Student: The target is an SRPBCC family protein from Actinomycetota: MARITVSIELPATPARVWEVVEPIENHTEWMADAVAIRFVNEQRRGVGTKFLCDTKVGPIRLTDHMEITAWEPERVMGVTHTGVVTGTGQFTIEPAATAGHSKFTWSEELHFPWWLGGAIGEVVGGSLVMKTIWRRNLKKLRALFL

The starting antibody Fv, numbered sequentially along each chain, is: VH: QVQLQESGPGLVKPSETLSLTCTVSGFSVSSYHLHWVRQAPGKGLEWLGVIEYNGNTHYNTPFTSRLTISVDTSKNQFSLKLSSVTAADTAVYYCARHGSMFISHWGQGTLVTVSS VL: EIVLTQSPDFQSVTPKEKVTITCRASQSEINVMHWYQQKPDQSPKLLIKHTDTLESGIPSRFSGSGSGTDFTLTINSLEAEDAATYYCQQNSKNTLTFGQGTKLEIK

The two are predicted to dock like this:
């Protein structure tokens, strides 16, 4: 079980941040490890939205199966992973101390199957790798508001 | 420098237990997931099972009642036992080392014939 | 259970031709495929990992591609030494699955 929490300050209001992140299909624009997003049915937003995310991290490729479990506009979007990788993730948006800015926080707790890694420690060290990936993703998200 | 070598009897009688050992060098059996795969003469590759570095095992469904994979860390070896064999178990048996979602290294293979 | 179906089962080919072997997965759970080459009386050898990454020491005439359920191994200019049986493989749900194999012969 790998767990992370990472934050970044965004130069945009919570409402403006939500406008950018609400379209789930656009997450590939700032999530470097997300190659494609494919919805399972017609639902695109809100709790119960199901989608597949084709993910690449280094040489490893897999398809994540995801379902939205929390949806509070301008505040929270949460997901559960139900495929090969299991667990939960969410982002939260809060006003920052600087007026017109937001604090964007990603937290995630994932279980990676043994067979994704070739040797002892490859999956167990996942918290540091996940933090590295998400700090990069958050910097890319911030760039969308500059 | 990574090497895997199968050893064991080449002939096994029907209803007996097929027993093979894989001796490895260039790595520790306690650090990798390890597979057994077989190939009947003229046929394709059939995955038998895997032992994780922590000792957990996963077996292909047809073999769950007959197959045991185990590790001897002191000898840097891992083993296959397949009980109640028939002629259908005649095959070349390979030990193999897991890489991220694939098999990175294979042994040379050893033919085991099941015959009276 | 995931079944991998290769096509063709067998192909007789002329040197320098482009050869394409396909592998179809019954489910798209992982979206990744690996390829092995097995020459007569030899162990299988890893050829392509993670759909499109050549293993070290494999000639550049080999390539892989695909996504979803459909994957392809391509030999751009066949050489006589490429006569072998080729297998696709996936790993999910604690198991490995191989395709049935594609045998290539030269002539």
């Amino acid at each position: 079980m790998a767990r992370i929490t990472v934050s970044i300050e965004l130069p945009a209001t919570p409402a403006r941040v939500w406008e950018v992140v609400e379209p789930i299909e656009n997450h590939t624009e700032w999530m470097a490890d997300a190659v494609a997003i494919r919805f399972v049915n017609e639902q695109r937003r809100g709790v119960g939205t199901k989608f597949l995310c084709d993910t690449k991290v280094g040489p490893i490729r897999l398809t994540d199966h995801m379902e939205i479990t929390a949806w509070e506009p301008e505040r929270v979007m949460g997901v559960t992973h139900t495929g090969v990788v299991t667990g939960t993730g969410q982002f939260t948006i809060e006003p920052a101390a600087t007026a017109g800015h937001s604090k964007f926080t990603w937290s995630e707790e994932l279980h990676f199957p043994w067979w994704l890694g070739g040797a002892i420690g490859e999956v167990v060290g996942g918290s540091l790798v996940m933090k590295t990936i998400w700090r990069r993703n958050l910097k890319k998200l911030r760039a969308l508001f500059l | 420098q990574v090497q895997l070598q199968e050893s064991g009897p080449g002939l096994v009688k029907p209803s007996e237990t097929l027993s093979l050992t894989c001796t490895v060098s260039g790595f520790s059996v306690s650090s990798y997931h390890l597979h057994w795969v077989r190939q009947a003469p003229g046929k394709g590759l059939e995955w038998l099972g895997v032992i994780e570095y922590n000792g957990n095992t996963h077996y292909n469904t047809p073999f769950t009642s007959r197959l045991t994979i185990s590790v001897d860390t002191s000898k840097n070896q891992f083993s296959l036992k397949l009980s109640s064999v028939t002629a259908a178990d005649t095959a070349v048996y390979y030990c193999a080392r897991h890489g991220s979602m694939f098999i990175s290294h294979w042994g040379q293979g050893t033919l085991v014939t099941v015959s009276s | 259970e995931i079944v991998l179906t290769q096509s063709p089962d067998f192909q007789s080919v002329t040197p320098k031709e482009k050869v394409t072997i396909t592998c179809r997965a019954s489910q798209s759970e992982i979206n990744v495929m690996h390829w092995y080459q097995q020459k007569p009386d030899q162990s299988p050898k890893l050829l392509i990992k993670h759909t499109d990454t050549l293993e070290s020491g494999i000639p550049s005439r080999f390539s892989g591609s695909g996504s979803g359920t459909d994957f392809t191994l391509t030999i751009n200019s066949l050489e006589a030494e490429d006569a072998a049986t080729y297998y696709c493989q996936q790993n999910s749900k604690n198991t490995l699955t191989f395709g049935q194999g594609t045998k290539l012969e030269i002539k």

Every structure and binding effect here is a computed prediction, not a measurement.

The first mutant has light Ser28 to Val and light Asn94 to Gly. Ser28 has no lasting target contact, while Asn94, in CDR-L3, lies against target Trp114 and hydrogen-bonds to it. How does predicted affinity change?

Tutor: Predicted affinity holds about steady, and the start remains the running best. Gly94 only grazes target Trp114 and Trp115, and heavy His58 loses its hydrogen bond to Trp114. The asparagine seems dispensable, though a new bond from light His50 to the target Arg61 backbone may compensate.

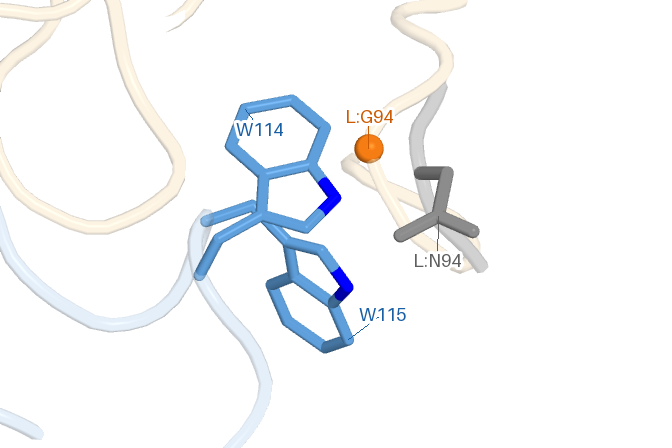
Light Asn94 to Gly, with the old side chain gray, the new residue orange, and target Trp114 and Trp115 blue. Throughout, dashed lines are the polar contacts of just the one model drawn; the text follows the consensus of the predictions, so the two can differ.

Student: Take heavy Ser100 to Ile, light Asn91 to Val and light Asn94 to Asp. Ser100, in CDR-H3, touches target Ile60 and bonds to the Leu116 backbone; Asn91 meets target Trp115, and Asn94 meets Trp114. What is the impact on the bound state?

Tutor: The modelled bound state is greatly stabilised, and this becomes the running best. Ile100 rests against target Leu116 and Val124, Val91 against both tryptophans, and Asp94 hydrogen-bonds to Trp114. Nonpolar side chains probably suit this greasy patch better, even though light Asp52 loses its salt bridge to target Arg61. No single swap can take the credit.

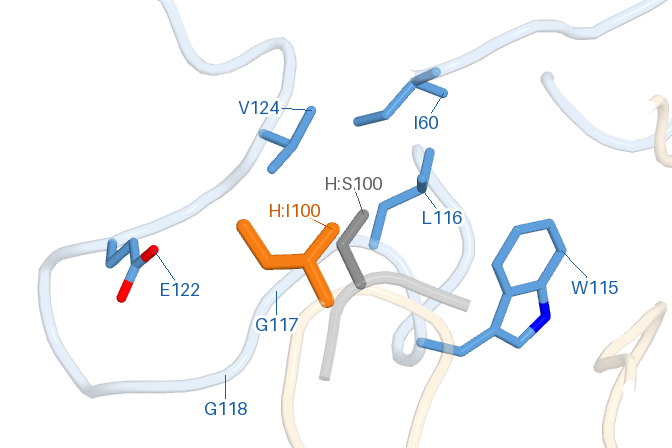
Heavy Ser100 to Ile, among target residues including Ile60, Leu116 and Val124.

Student: Heavy Ser31, in CDR-H1, bonds backbone to backbone with target Ile120. Does Ser31 to Trp hurt or help binding?

Tutor: Neither, by prediction, so the running best stands. The backbone bond survives and the ring finds no steady partner, which suggests that this side chain matters little.

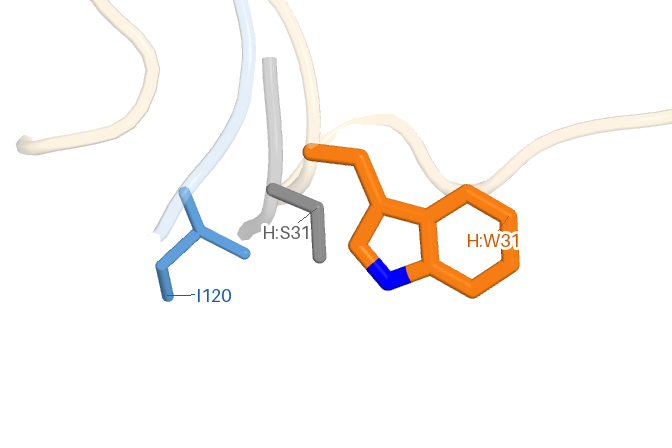
Heavy Ser31 to Trp, beside target Ile120.

Student: Consider light Val32 to Leu with light Lys93 to Gly. Val32 touches target Arg61, and the Lys93 backbone bonds to target Trp115. What happens to predicted affinity?

Tutor: It stays about level, and neither swap is kept. Leu32 also reaches target Ile60, while contacts elsewhere come and go. Gly93 preserves the bond to Trp115, which needs no side chain from the binder.

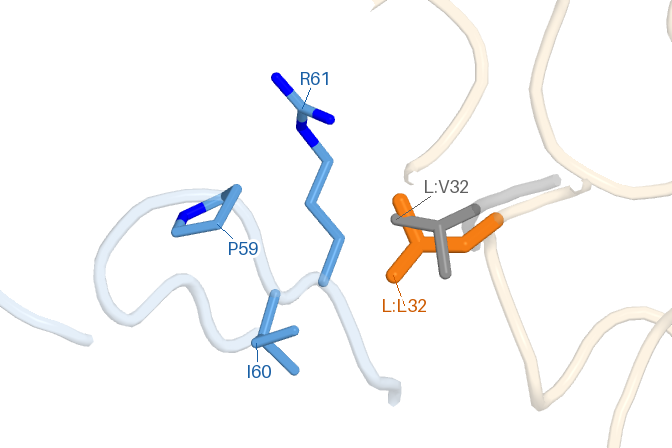
Light Val32 to Leu, with target Pro59, Ile60 and Arg61.

Student: Heavy His35 sits against target Trp114. How does His35 to Ile affect the bound state?

Tutor: The computed bound state is about as stable as before, and His35 stays. Ile35 makes no regular contact, and heavy His98 loses its bonds to the target backbone while heavy His33 gains one to target Gly117. Gains and losses may roughly cancel.

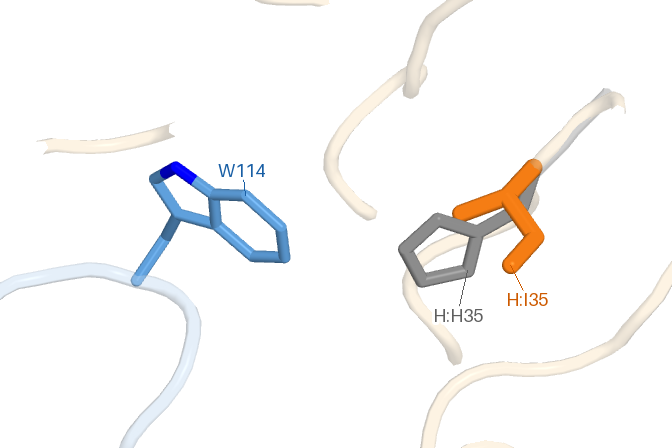
Heavy His35 to Ile, with target Trp114.

Student: Light His50, in CDR-L2, leans on target Pro59. Say whether His50 to Trp hurts or helps.

Tutor: It is predicted to help, and joins the running best. Trp50 covers target Ile60 as well as Pro59. The larger ring plausibly buries more of these nonpolar residues, where a target loop meets a strand.

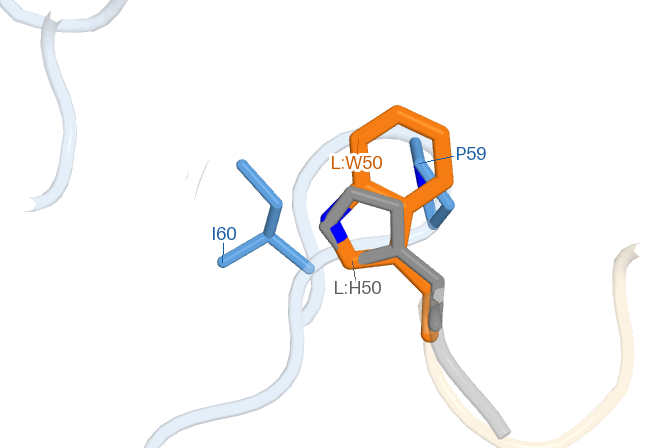
Light His50 to Trp, beside target Pro59 and Ile60.

Student: Next is heavy Met101 to Ile with light Asp94 to Asn. Met101 contacts target Ile60, Trp115 and Leu116 and bonds backbone to backbone with Trp115; Asp94 bonds to target Trp114. Describe the change in predicted affinity.

Tutor: Predicted affinity falls sharply, so both swaps are dropped. Ile101 loses Ile60 and the backbone bond, whereas Asn94 still bonds to Trp114. A shorter, branched side chain may fit less well than flexible methionine, although the two swaps are not separated.

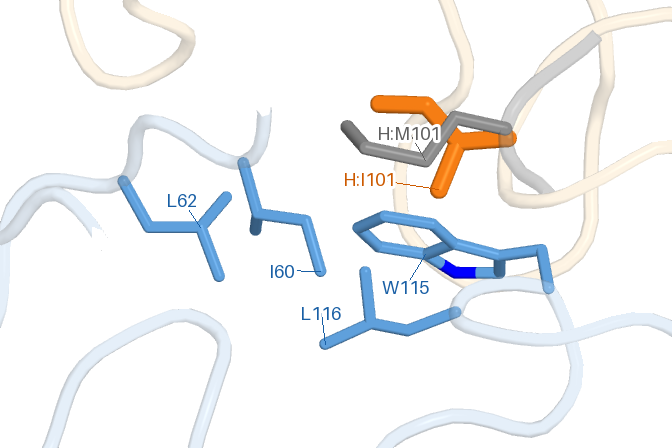
Heavy Met101 to Ile, with target Ile60, Leu62, Trp115 and Leu116.

Student: Heavy His33 touches target Trp114 and bonds to the backbones of Trp114 and Gly117; heavy Tyr53 touches target Ile120. How would you characterise the bound state after His33 to Leu and Tyr53 to Ser?

Tutor: It is stabilised in the model, giving a new running best. Leu33 lies against Trp114 without those hydrogen bonds, and Ser53 has no steady contact. Heavy Trp47 now meets Trp114, and the backbones of light Ser92 and Asp94 bond to target Trp115 and Trp114, respectively. The tryptophans may be seated better, but either swap could be responsible.

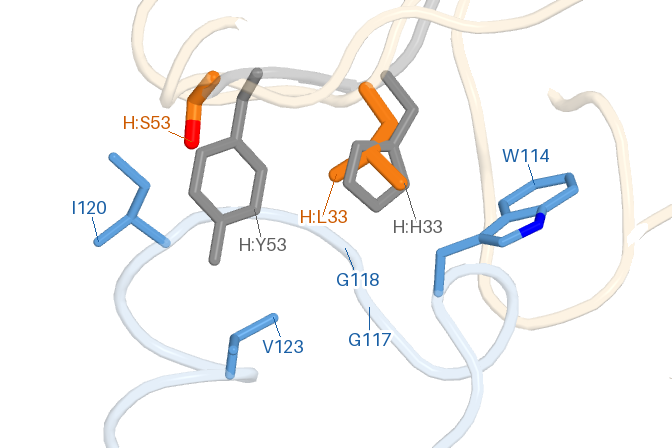
Heavy His33 to Leu and Tyr53 to Ser, with target residues including Trp114, Gly117 and Ile120.

Student: Light Glu29, in CDR-L1, pairs its backbone with that of target Thr63, and both touches and hydrogen-bonds to target His65. Does Glu29 to Tyr help or hurt?

Tutor: It hurts predicted binding badly and is discarded. Tyr29 lies against target Val84 and Trp115 instead, and light Asn31 also loses its bond to Thr63. The new packing apparently cannot replace the polar links to this target strand.

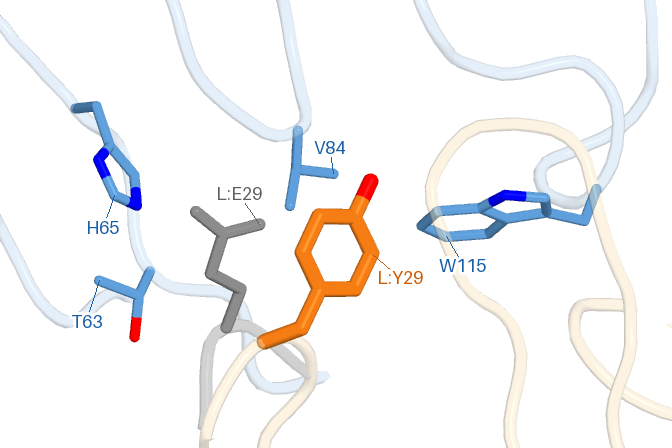
Light Glu29 to Tyr, with target Thr63, His65, Val84 and Trp115.

Student: Light Thr95 only brushes target Trp114 and Trp115. What does Thr95 to Val do to predicted affinity?

Tutor: Predicted affinity falls, so Thr95 stays. Val95 has no lasting contact, and the backbones of light Ser92, Lys93 and Asp94 lose their bonds to the tryptophans. Valine is about the size of threonine but lacks the hydroxyl, so that group may help shape CDR-L3.

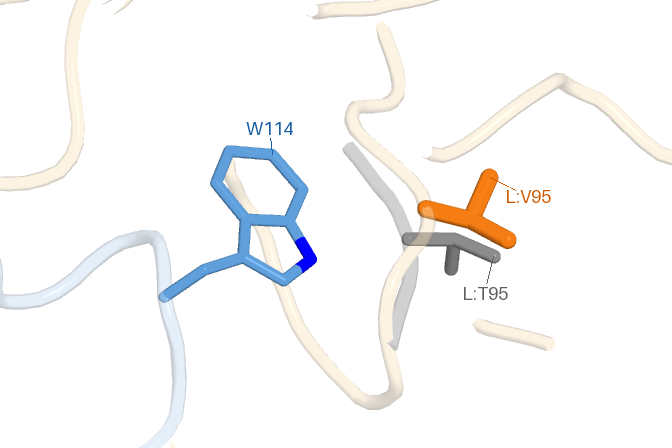
Light Thr95 to Val, with target Trp114.

Student: Light Asp94 now bonds to target Trp114 through its own backbone. What does Asp94 to Tyr do to the bound state?

Tutor: Its predicted stability is essentially unaltered, and the running best keeps Asp94. Tyr94 makes the same backbone bond, which may be why such a different side chain is tolerated.

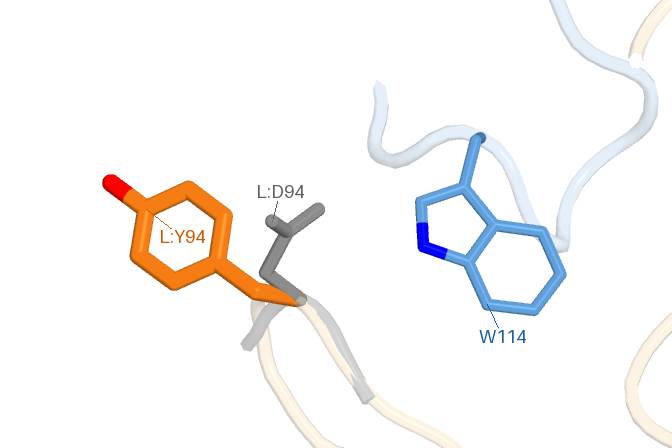
Light Asp94 to Tyr, beside target Trp114.

Student: Combine heavy Val50 to Leu, heavy Met101 to Tyr and light Trp50 to Leu. On the target, Val50 meets Trp114, Met101 spans Ile60, Trp115 and Leu116, and Trp50 meets Pro59. Does that hurt or help?

Tutor: It is expected to hurt severely, and none of it is kept. The mutant has no reliably modelled placement on the target, so contacts cannot explain the loss. Crowding by the rigid tyrosine is only one possibility.

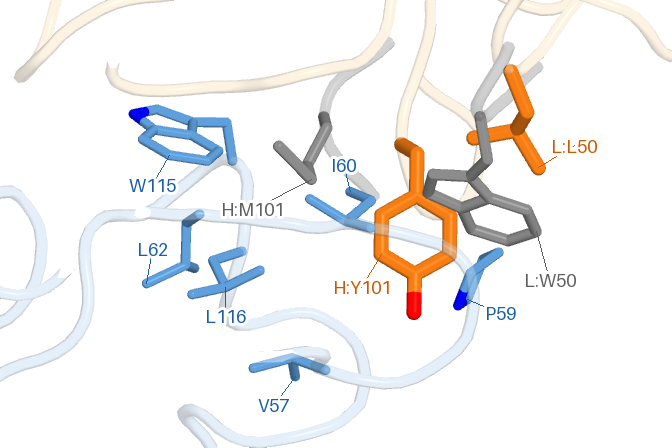
Heavy Met101 to Tyr and light Trp50 to Leu, with target residues including Pro59, Ile60, Trp115 and Leu116.

Student: Light Val32 touches target Arg61, and light Trp50 touches target Pro59. How does predicted affinity respond to Val32 to Leu with Trp50 to His?

Tutor: It falls, leaving the running best in place. Leu32 adds target Ile60 and His50 still meets Pro59, so the contacts reveal little. Since Leu32 is tolerated in an earlier mutant and tryptophan alone outranks histidine, the smaller ring is the likelier cause.

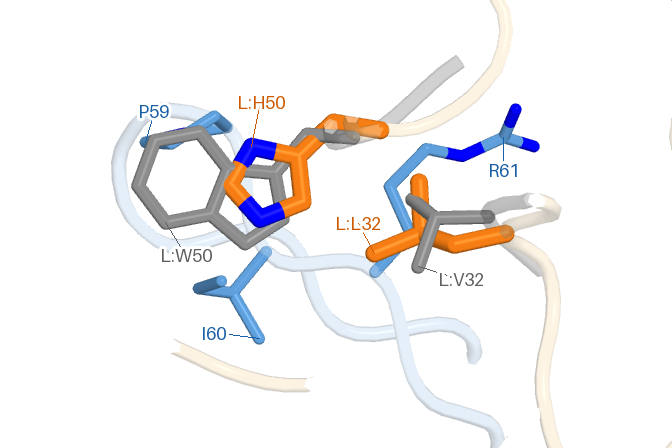
Light Val32 to Leu and Trp50 to His, with target Pro59, Ile60 and Arg61.

Student: Now take heavy His98 to Ile, Ile100 to Thr and Met101 to Phe. His98 contacts both target tryptophans and bonds to the Trp115 and Gly117 backbones. Ile100 touches target Leu116, and Met101 touches target Ile60, Trp115 and Leu116. How does the bound state fare?

Tutor: It is predicted to be strongly destabilised, and the mutant is set aside. No trustworthy arrangement of the complex emerges, so there are no contacts to interpret. Changing both the polar and nonpolar groups of CDR-H3 may spoil its fit.

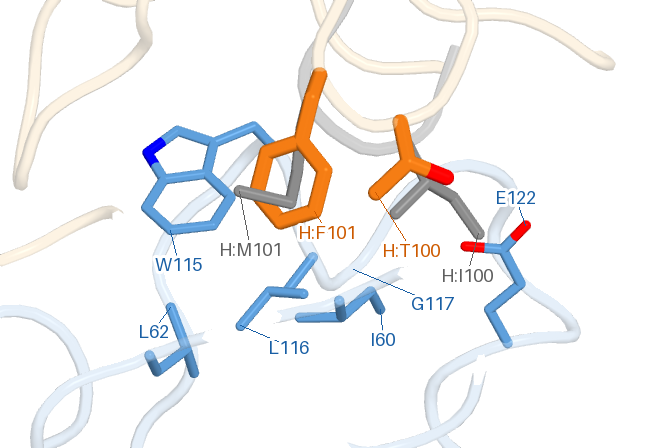
Heavy Met101 to Phe and Ile100 to Thr, with target residues including Ile60, Trp115 and Leu116.

Student: Heavy Ser30 has no regular target partner, and light Ile30 rests on target Trp115. Do heavy Ser30 to Arg and light Ile30 to Thr together help or hurt?

Tutor: They hurt computed binding greatly and are not carried forward. Arg30 just skims target Ile120. Thr30 touches target Leu62 and Trp115, but its neighbours light Glu29 and Asn31 lose their bonds to target His65 and Thr63. Isoleucine may hold CDR-L1 in position, though the arginine could also contribute to the loss.

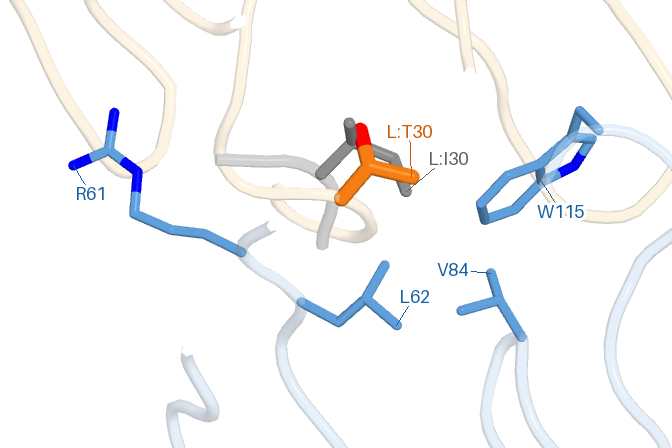
Light Ile30 to Thr, with target Arg61, Leu62, Val84 and Trp115.

Student: Light Asn31 touches target Arg61, bonds to it through its backbone, and reaches target Thr63 with its side chain. The light Asp94 backbone bonds to target Trp114. Describe predicted affinity after Asn31 to Pro and Asp94 to Asn.

Tutor: Predicted affinity drops steeply, and the running best is unchanged. Pro31 keeps no steady contact, while Asn94 still bonds to Trp114. Proline lacks a backbone NH and restricts loop shape, making it the main suspect, although Asp94 to Asn is not tested alone.

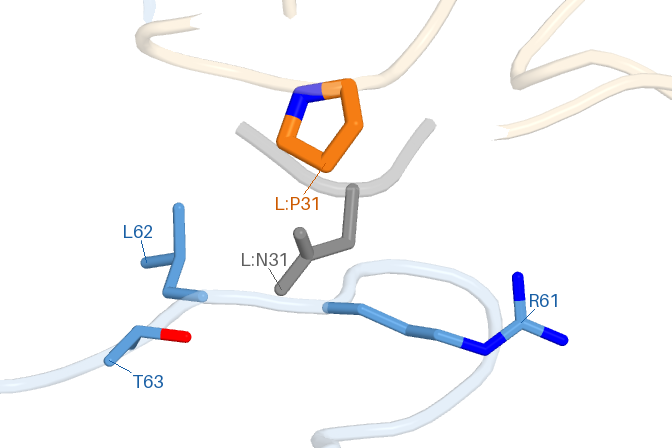
Light Asn31 to Pro, with target Arg61, Leu62 and Thr63.

Student: Consider heavy His98 to Gln, Ile100 to Gly and Met101 to Phe. Together the old residues engage target Ile60 and the stretch from Trp114 to Gly117. What is the effect on the bound state?

Tutor: The modelled bound state is greatly destabilised, so these swaps are left out. Gln98 retains only the bond to the target Trp115 backbone, and Gly100 gives up target Leu116. Phe101 touches the same residues as methionine but loses the backbone bond. Lost packing and hydrogen bonds probably both count.

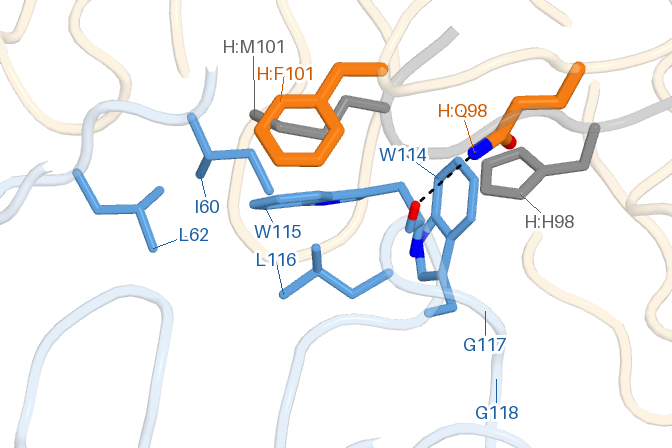
Heavy Met101 to Phe and His98 to Gln, with target residues including Ile60, Trp114, Trp115 and Leu116.

Student: Which design ranks best overall?

Tutor: The one carrying heavy His33 to Leu, Tyr53 to Ser and Ser100 to Ile, with light His50 to Trp, Asn91 to Val and Asn94 to Asp. It is predicted to bind far better than the start, and its interface is confidently modelled.

Its sequence is: VH: QVQLQESGPGLVKPSETLSLTCTVSGFSVSSYLLHWVRQAPGKGLEWLGVIESNGNTHYNTPFTSRLTISVDTSKNQFSLKLSSVTAADTAVYYCARHGIMFISHWGQGTLVTVSS VL: EIVLTQSPDFQSVTPKEKVTITCRASQSEINVMHWYQQKPDQSPKLLIKWTDTLESGIPSRFSGSGSGTDFTLTINSLEAEDAATYYCQQVSKDTLTFGQGTKLEIK

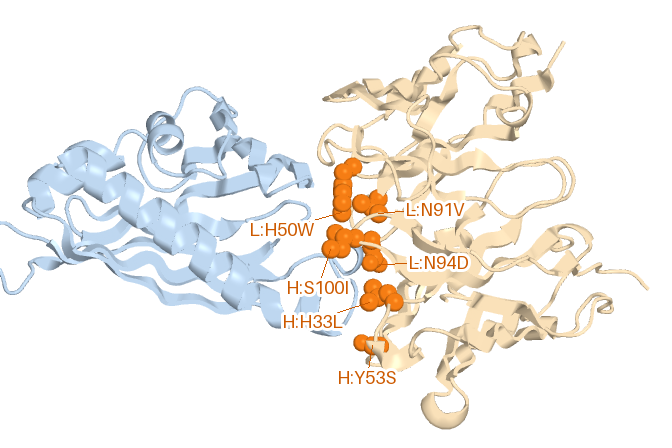
The whole final complex, with the target pale blue, the binder pale orange, and side chains that differ from the start as orange spheres.

Student: What does this target want from a binder?

Tutor: The predictions favor largely nonpolar and aromatic surroundings for target Trp114, Trp115 and Leu116. Heavy Leu33 and its neighbours meet Trp114, light Ile30 and Val91 meet Trp115, and heavy Ile100 meets Leu116. Heavy His98 adds bonds to the target backbone, and flexible heavy Met101 bridges to target Ile60. Every mutant replacing that methionine with a branched or aromatic residue ranks far worse, though each carries other swaps too.

Along the target strand from Arg61 to His65, they favor hydrogen bonds from polar light Glu29 and Asn31, with the broad ring of light Trp50 on nearby target Pro59. Light Thr95 is preferred to valine, apparently for loop shape. Heavy position 31 and light position 94, which bond through their backbones, accept a large ring without predicted gain. The changes to avoid are those that break CDR-L1's hydrogen bonds to the strand or loosen the fit of CDR-H3 and CDR-L3 around the target tryptophans.